# Recognition of an Lrp/AsnC family regulator by a nanobody

The target was an Lrp/AsnC family transcriptional regulator from Rhodobacterales.

Target sequence: MSTCVFIQLRCKPGTTYEVANEIVLRELHSELYSTSGNYDLLLKLYVDEDNDVGKFVNDNLLDIPNIERSLTTLTFKAF

Starting nanobody, numbered sequentially along the chain: QVQLQESGGGLVQPGGSLRLSCAASGTSSLSGSLGWYRQAPGKERELVASIYRTGRTRYAESVEGRFTISRDNVKNTLYLQMNSLKPEDTAMYYCRDYRRSSWGQGTQVTVSS

The two are predicted to dock like this:
């Protein structure tokens, strides 16, 4: 069982491509988009329901260089 | 349950070499994207090297040219060959599957003159 999680990432100016490439290489994402607005990337991923989402994100995503800010949005129900 | 076990650490003189191993047990597989991390006393854990499912590798600048990450898919084992070791490489070394939320116990590497 997996929980769907959305994560918005703010990257250091000029580094969004580098951050995105590492996410792709780690195969963390189900979907990954560059976005306008206050964040640079929108990431959709699945975390095993038995795992701590915060710990997973911290351990496997946020050690990527050049991420300045992240916002994690948990989901509860898909329609 | 702990699915990864690190080994191969030890005491070595500067300039020496060590080969670390990470074995998967149970139903775990090492076919995905993996990394070696290290943590020195009083410091945060840092990424040392990655090997991706595609076979591509990436290294921290401080170890590039000295360390080599590799994988044996038949033995389901991840390796880190460490050459030209320096005292600054002293740390507890951990392997990690990027899809997991837990850390193993690690293997200690001590480089002292």
């Amino acid at each position: 069982m997996s929980t769907c999680v959305f994560i918005q990432l703010r990257c250091k100016p000029g580094t969004t491509y580098e951050v995105a490439n590492e996410i792709v290489l780690r195969e963390l994402h189900s979907e990954l988009y560059s976005t306008s607005g206050n964040y640079d990337l929108l990431l959709k991923l699945y975390v095993d329901e038995d795992n701590d989402v915060g710990k997973f994100v911290n351990d496997n995503l946020l050690d990527i260089p050049n991420i300045e800010r992240s916002l994690t949005t948990l989901t509860f129900k898909a329609f | 349950q702990v699915q990864l076990q690190e080994s191969g650490g030890g005491l070595v003189q500067p300039g020496g070499s060590l080969r670390l191993s990470c074995a998967a047990s149970g139903t775990s597989s090492l076919s995905g994207s993996l990394g070696w991390y290290r943590q020195a006393p009083g410091k945060e854990r840092e990424l040392v090297a990655s090997i991706y499912r595609t076979g591509r590798t990436r290294y921290a600048e401080s170890v590039e040219g000295r360390f080599t990450i590799s994988r044996d898919n038949v033995k389901n084992t991840l390796y880190l060959q460490m050459n030209s070791l320096k005292p600054e490489d002293t740390a507890m070394y951990y392997c990690r599957d990027y899809r997991r939320s837990s850390w193993g116990q690690g293997t200690q590497v001590t480089v002292s003159s």

All structures and binding effects described here were computed, and only experiments could confirm them.

## The binder's loops around target R26, E27 and N60

The first round tested R53P/Y98H, and predicted binding worsened greatly against the starting design, which remained the reference. Binder R53 had formed a salt bridge with target E27, and binder Y98 had rested against target R26. The variant could not be placed reliably, so its contacts were unknown. Proline removed a charge and constrained the backbone, while histidine offered a smaller, more polar ring. Either could have been responsible.

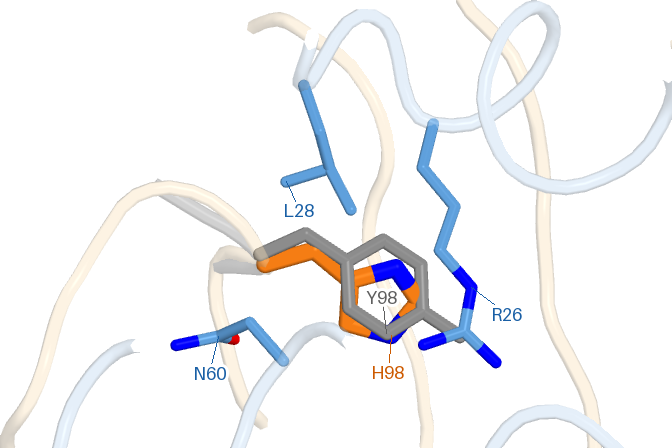
Y98H laid onto the earlier pose near target R26, L28 and N60, with the old side chain in gray, the new one in orange and target residues in blue. Here and below, any dashes link polar atoms that lie close in one sampled model; the text counts only contacts that most of the models share.

The S33T variant was predicted to associate less readily than the reference. In CDR1, S33 had hydrogen-bonded to the backbone of target L25 and touched target R26. Threonine kept the hydroxyl but gave no dependable pose, so its branching methyl group may have fitted poorly there.

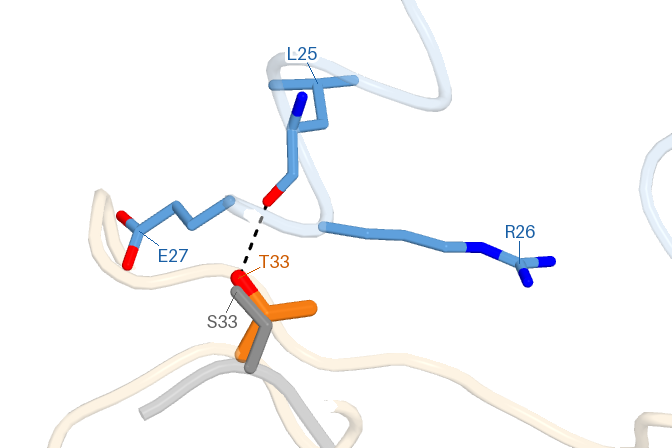
S33T beside target L25, R26 and E27.

R100L seemed not to matter for modelled binding and was not kept. Both residues bonded to target N60 through the binder's backbone, an interaction that apparently did not need the arginine side chain.

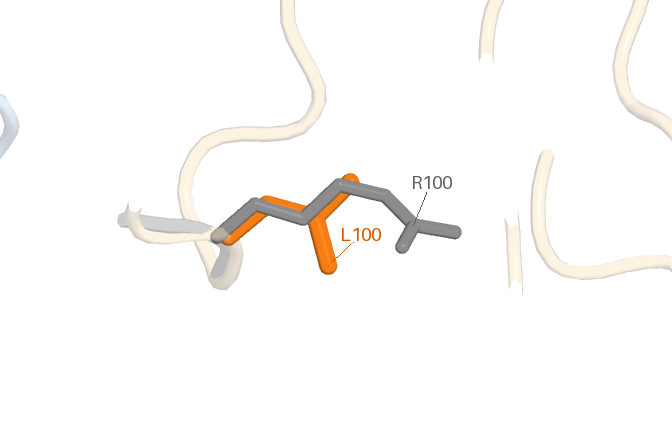
R100L, with no target residue close enough to be drawn.

With Y98F, predicted binding improved, and the variant became the reference. The ring still lay against target R26, so that contact did not require the hydroxyl. Nearby, binder R96 exchanged its salt bridge with target D59 for a hydrogen bond to that residue's backbone, and binder R99 came to rest on target E27. The gain may have come from this resettling of CDR3.

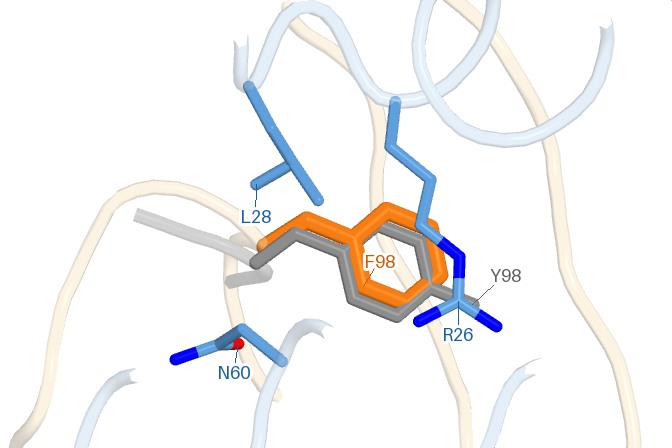
Y98F with target R26, L28 and N60.

## CDR2 and the target helix bearing E22 and L25

The R56V/R58K variant was expected to associate more readily than the reference, and both mutations were carried forward. Binder R56 had only grazed target N21 and L25, and valine made no lasting contact. Binder K58 preserved the salt bridge to target E22. Shedding a long, underused charged side chain while keeping the paired charge was a plausible benefit, though neither mutation was tested alone.

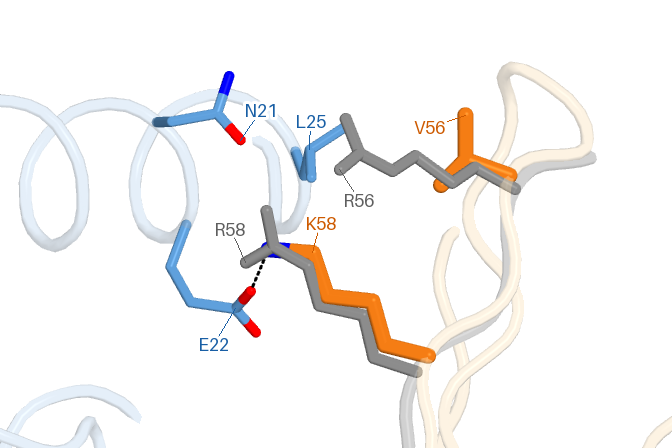
R56V/R58K near target N21, E22 and L25.

Y52F/T54I/R96L appeared to hurt computed binding severely and left the pose uncertain. Phenylalanine lacked the hydroxyl with which binder Y52 could bond to target E22. Leucine could not reproduce the side-chain hydrogen bonding of binder R96, which had engaged target N60 and the backbone of D59. Binder T54 had merely brushed target L25. The lost polar groups were likely suspects, but their effects could not be separated.

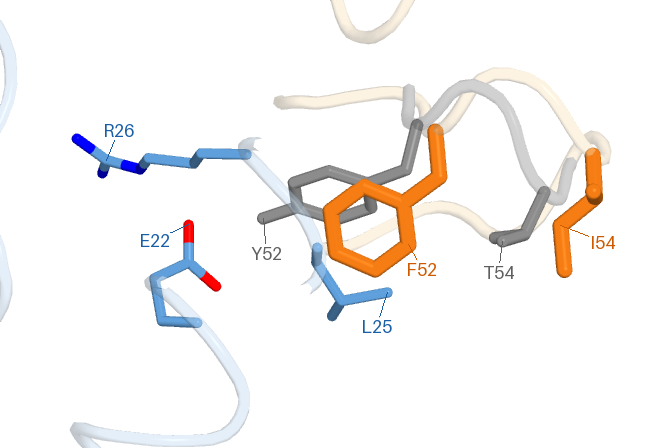
Y52F/T54I laid onto the earlier pose, with target E22, L25 and R26.

The next round tested T57I, and predicted binding improved, making this the new reference. Neither residue held a steady contact with the target. However, binder Y52 gained packing against target R26, binder V56 against target L25, and binder S101 against target N51. The effect was presumably indirect, perhaps through the way CDR2 was held.

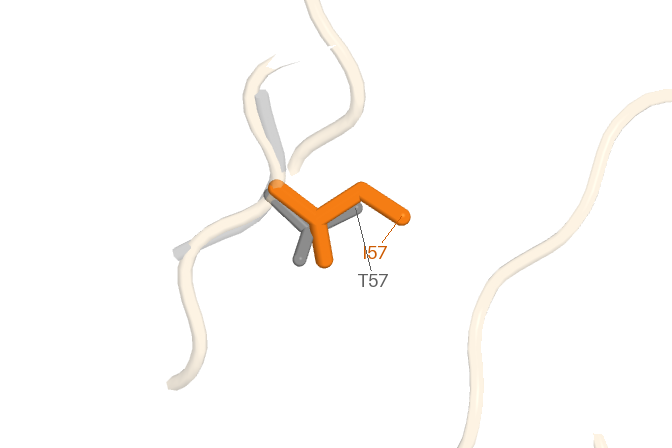
T57I, with no target residue near enough to show.

The Y52V variant was predicted to associate far less readily than the reference. Binder Y52 had spread across target E22, L25 and R26 while hydrogen-bonding to E22. Valine had neither that reach nor a polar tip, which probably explained why no credible pose emerged.

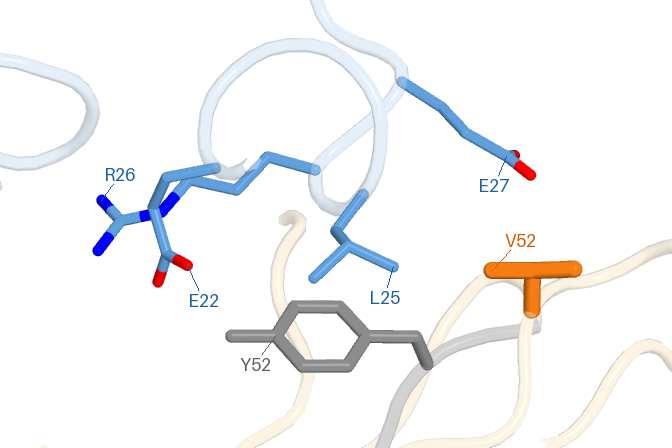
Y52V facing target E22, L25, R26 and E27.

Y52W/V56I/K58P seemed to do great harm to modelled binding, and the binder again could not be positioned with confidence. Tryptophan put a larger ring where tyrosine had fitted, isoleucine enlarged the side chain touching target L25, and proline removed the charge paired with target E22. Proline might also have distorted the binder's strand, so the round did not settle whether tryptophan alone was tolerable.

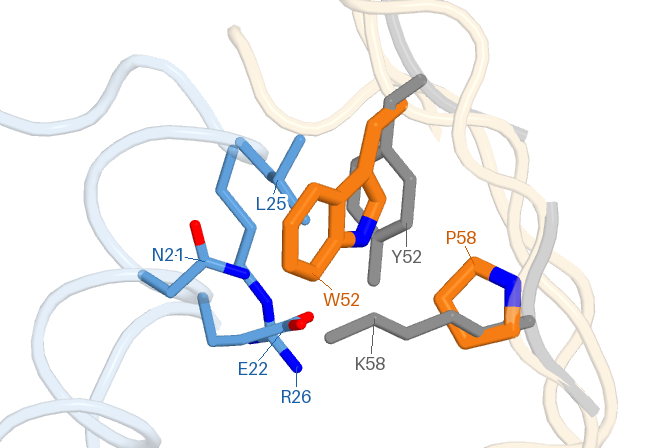
Y52W/K58P laid onto the earlier pose, with target N21, E22, L25 and R26.

## CDR3 and CDR2 across the two target helices

For R99Y/R100Y, predicted binding worsened sharply. Binder R99 had leaned on target E27, and the backbone of binder R100 had bonded to target N60, but neither tyrosine kept a steady contact. The pose shifted, breaking the hydrogen bonds from binder S33 to target L25 and from binder R96 to target N60. It also brought R96 near the like charge of target R26. New contacts from binder K58 to target N21 and L25 evidently did not compensate.

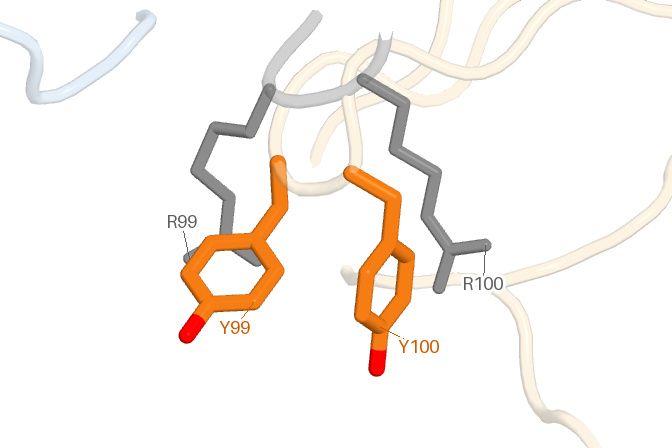
R99Y/R100Y, with the old binder laid onto the new pose and no target residue close enough to be drawn.

The Y52Q/R99T/S101R variant was computed to associate much less readily than the reference and had no trustworthy pose. It gave up the aromatic ring on the target helix and shortened the side chain beside target E27. It also placed a long cation where binder S101 had touched target N51 and bonded through its backbone to target K55. Any of these changes might have contributed.

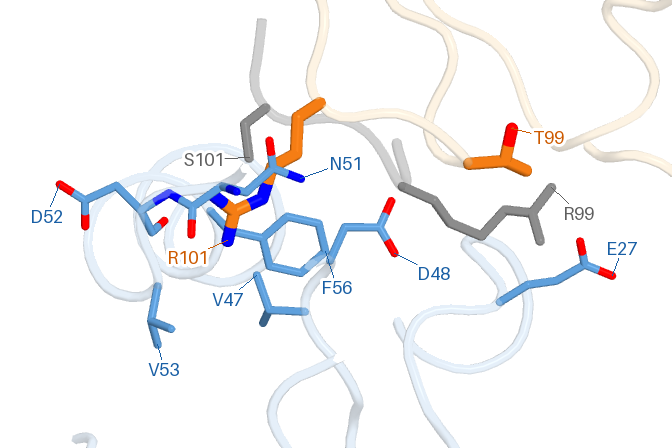
R99T/S101R laid onto the earlier pose, among target E27, V47, D48, N51, D52, V53 and F56.

V56Y/S101Q seemed to hurt predicted binding. Binder Y56 still met target L25, while binder Q101 hydrogen-bonded to target N51 and the backbone of target D52 and packed against target N51 and F56. Yet the backbone bond to target K55 disappeared, as did the contact of binder Y52 with target R26 and the bond from binder R96 to the target D59 backbone. The local gains may have come at the expense of the wider fit.

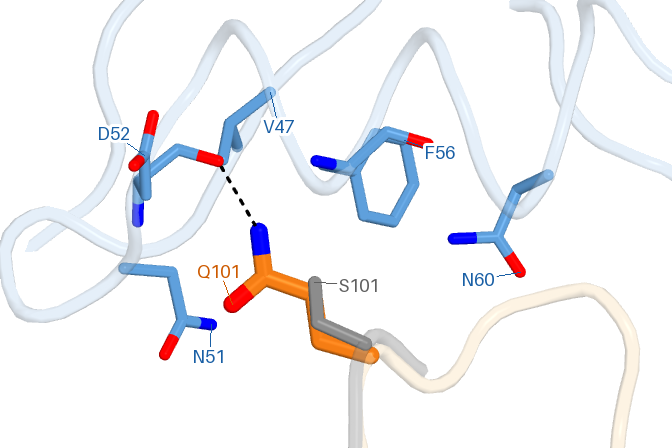
S101Q with target V47, N51, D52, F56 and N60.

With Y52G/R53K/V56A, computed binding worsened greatly and no reliable complex was found. Lysine could in principle have kept the salt bridge to target E27, but glycine and alanine stripped away much of the binder surface covering target L25 and its neighbours. That loss was the likelier cause, given the result of Y52V.

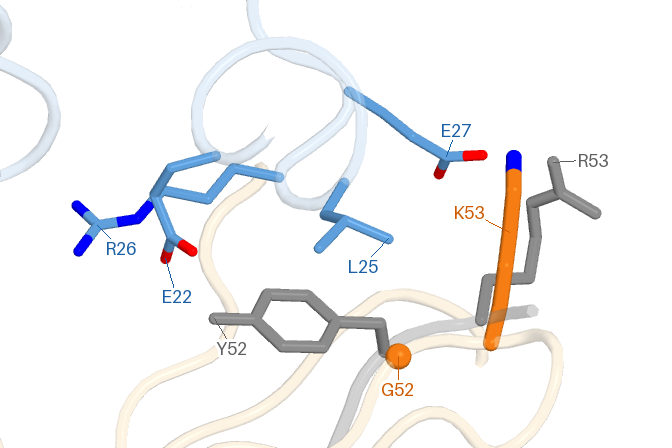
Y52G/R53K laid onto the earlier pose, beside target E22, L25, R26 and E27.

## CDR1 and CDR3 at target R26, N51 and N60

The F98N variant was expected to associate far less readily than the reference, and its pose was unresolved. Phenylalanine, like tyrosine before it, had offered a broad surface to target R26. Aromatic rings pair well with arginine, and a small polar amide was probably a poor substitute.

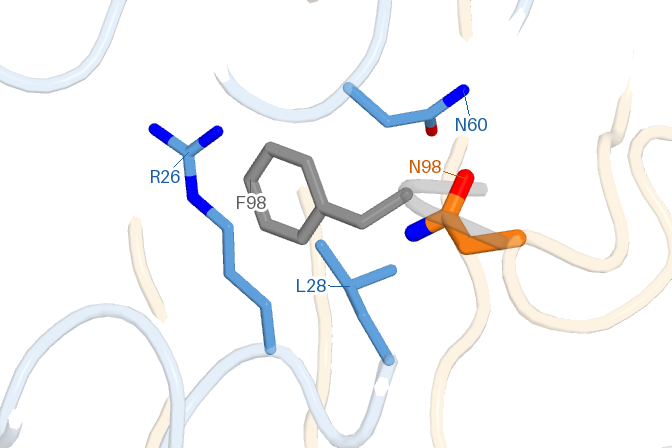
F98N near target R26, L28 and N60.

S33Y appeared to damage modelled binding badly. Tyrosine still touched target R26 but lost the hydrogen bond to the target L25 backbone. The binder shifted, separating its V56 from target L25 and its F98 from target R26, and its R96 released the backbone of target D59. The ring was probably too large for this site.

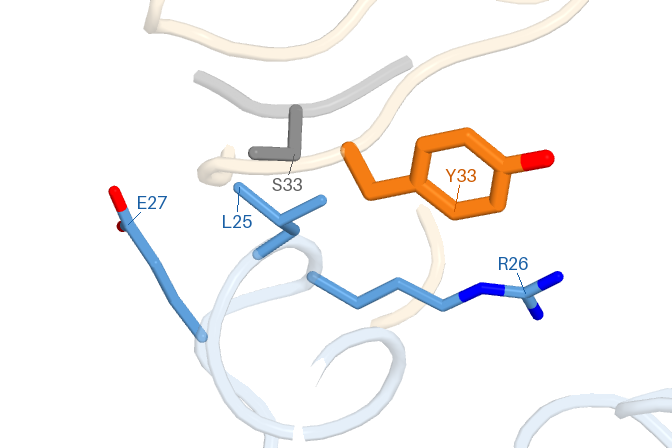
S33Y with target L25, R26 and E27.

The next round combined S33N/R96G/R100K, and predicted binding improved, so all three entered the reference. Binder N33 stayed against target R26 and hydrogen-bonded to its backbone and to target E27, replacing serine's bond to L25. Binder G96 made no lasting contact, but binder K100 took over the former partners of R96: it packed along target D59, bonded to that residue's backbone, and engaged target N60 through both side chain and backbone.

Binder R99 also left target E27 to lie on target F56, bonding to the backbone of target Y46 and, through its own backbone, to target N60. Binder R53 and S101 lost their packing on target E27 and N51, respectively. Glycine may have made room for this rearrangement, but no single mutation could be credited.

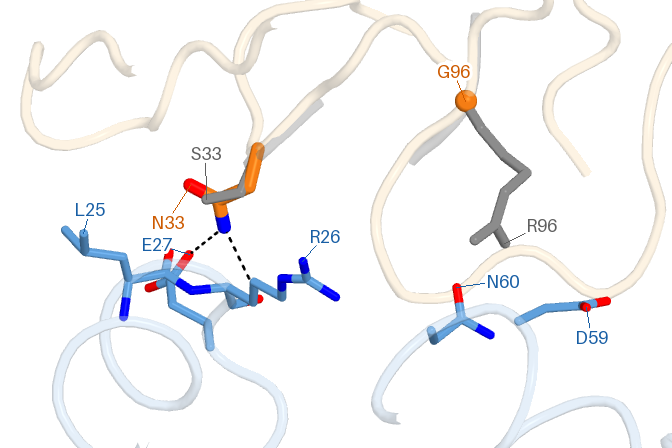
S33N/R96G with target L25, R26, E27, D59 and N60.

The S101R variant was predicted to associate far less readily than this reference and yielded no dependable pose. Binder S101 by then only skimmed target N51 and K55, so lost contacts hardly explained the result. Arginine might have been crowded there or repelled by target K55.

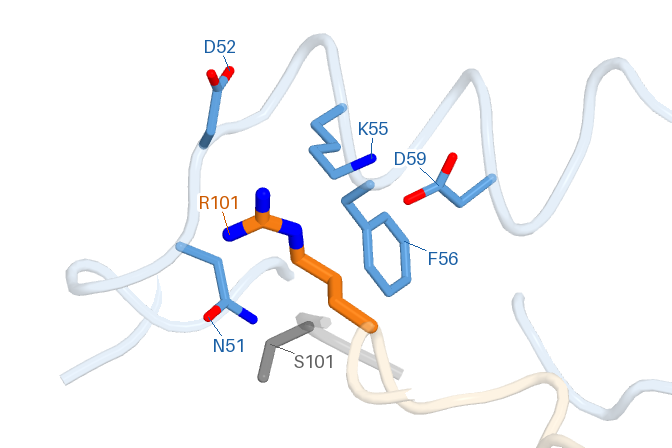
S101R among target N51, D52, K55, F56 and D59.

## The whole interface

The best design carried S33N/R56V/T57I/R58K/R96G/Y98F/R100K. Its predicted binding was far better than that of the starting nanobody, and its interface was modelled with confidence.

Final sequence: QVQLQESGGGLVQPGGSLRLSCAASGTSSLSGNLGWYRQAPGKERELVASIYRTGVIKYAESVEGRFTISRDNVKNTLYLQMNSLKPEDTAMYYCGDFRKSSWGQGTQVTVSS

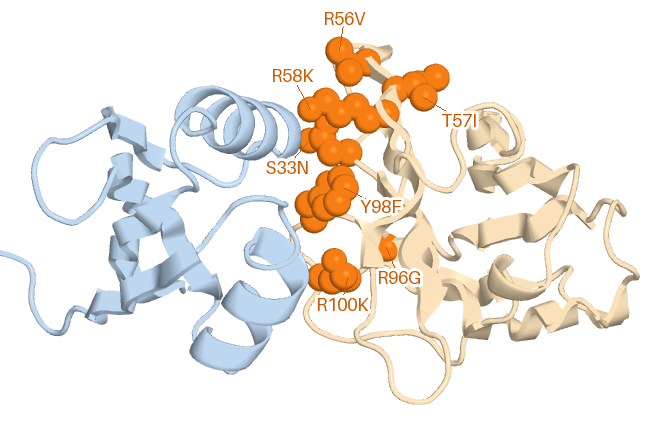
The final complex, with the target in pale blue, the binder in pale orange and side chains that differ from the start as orange spheres.

Along target E22 to E27, the predictions favored aromatic packing flanked by complementary charges. Binder Y52 covered the helix and bonded to target E22, binder F98 lay on target R26, and binder V56 met target L25. The binder's cations K58 and R53 paired with target E22 and E27, respectively. Binder position 33 suited a compact hydrogen-bonding residue, serine or asparagine, and position 57 favored isoleucine over threonine despite making no steady contact.

Around target F56, D59 and N60, the predictions favored the long, hydrogen-bonding side chains of binder R99 and K100, in combination with G96, while framework W103 held target D59. They disfavored valine at binder position 52, asparagine at 98, threonine or tyrosine at 33, paired tyrosines at 99 and 100, and arginine at 101. Every variant that replaced binder Y52 was predicted to bind far worse, although most also carried other mutations.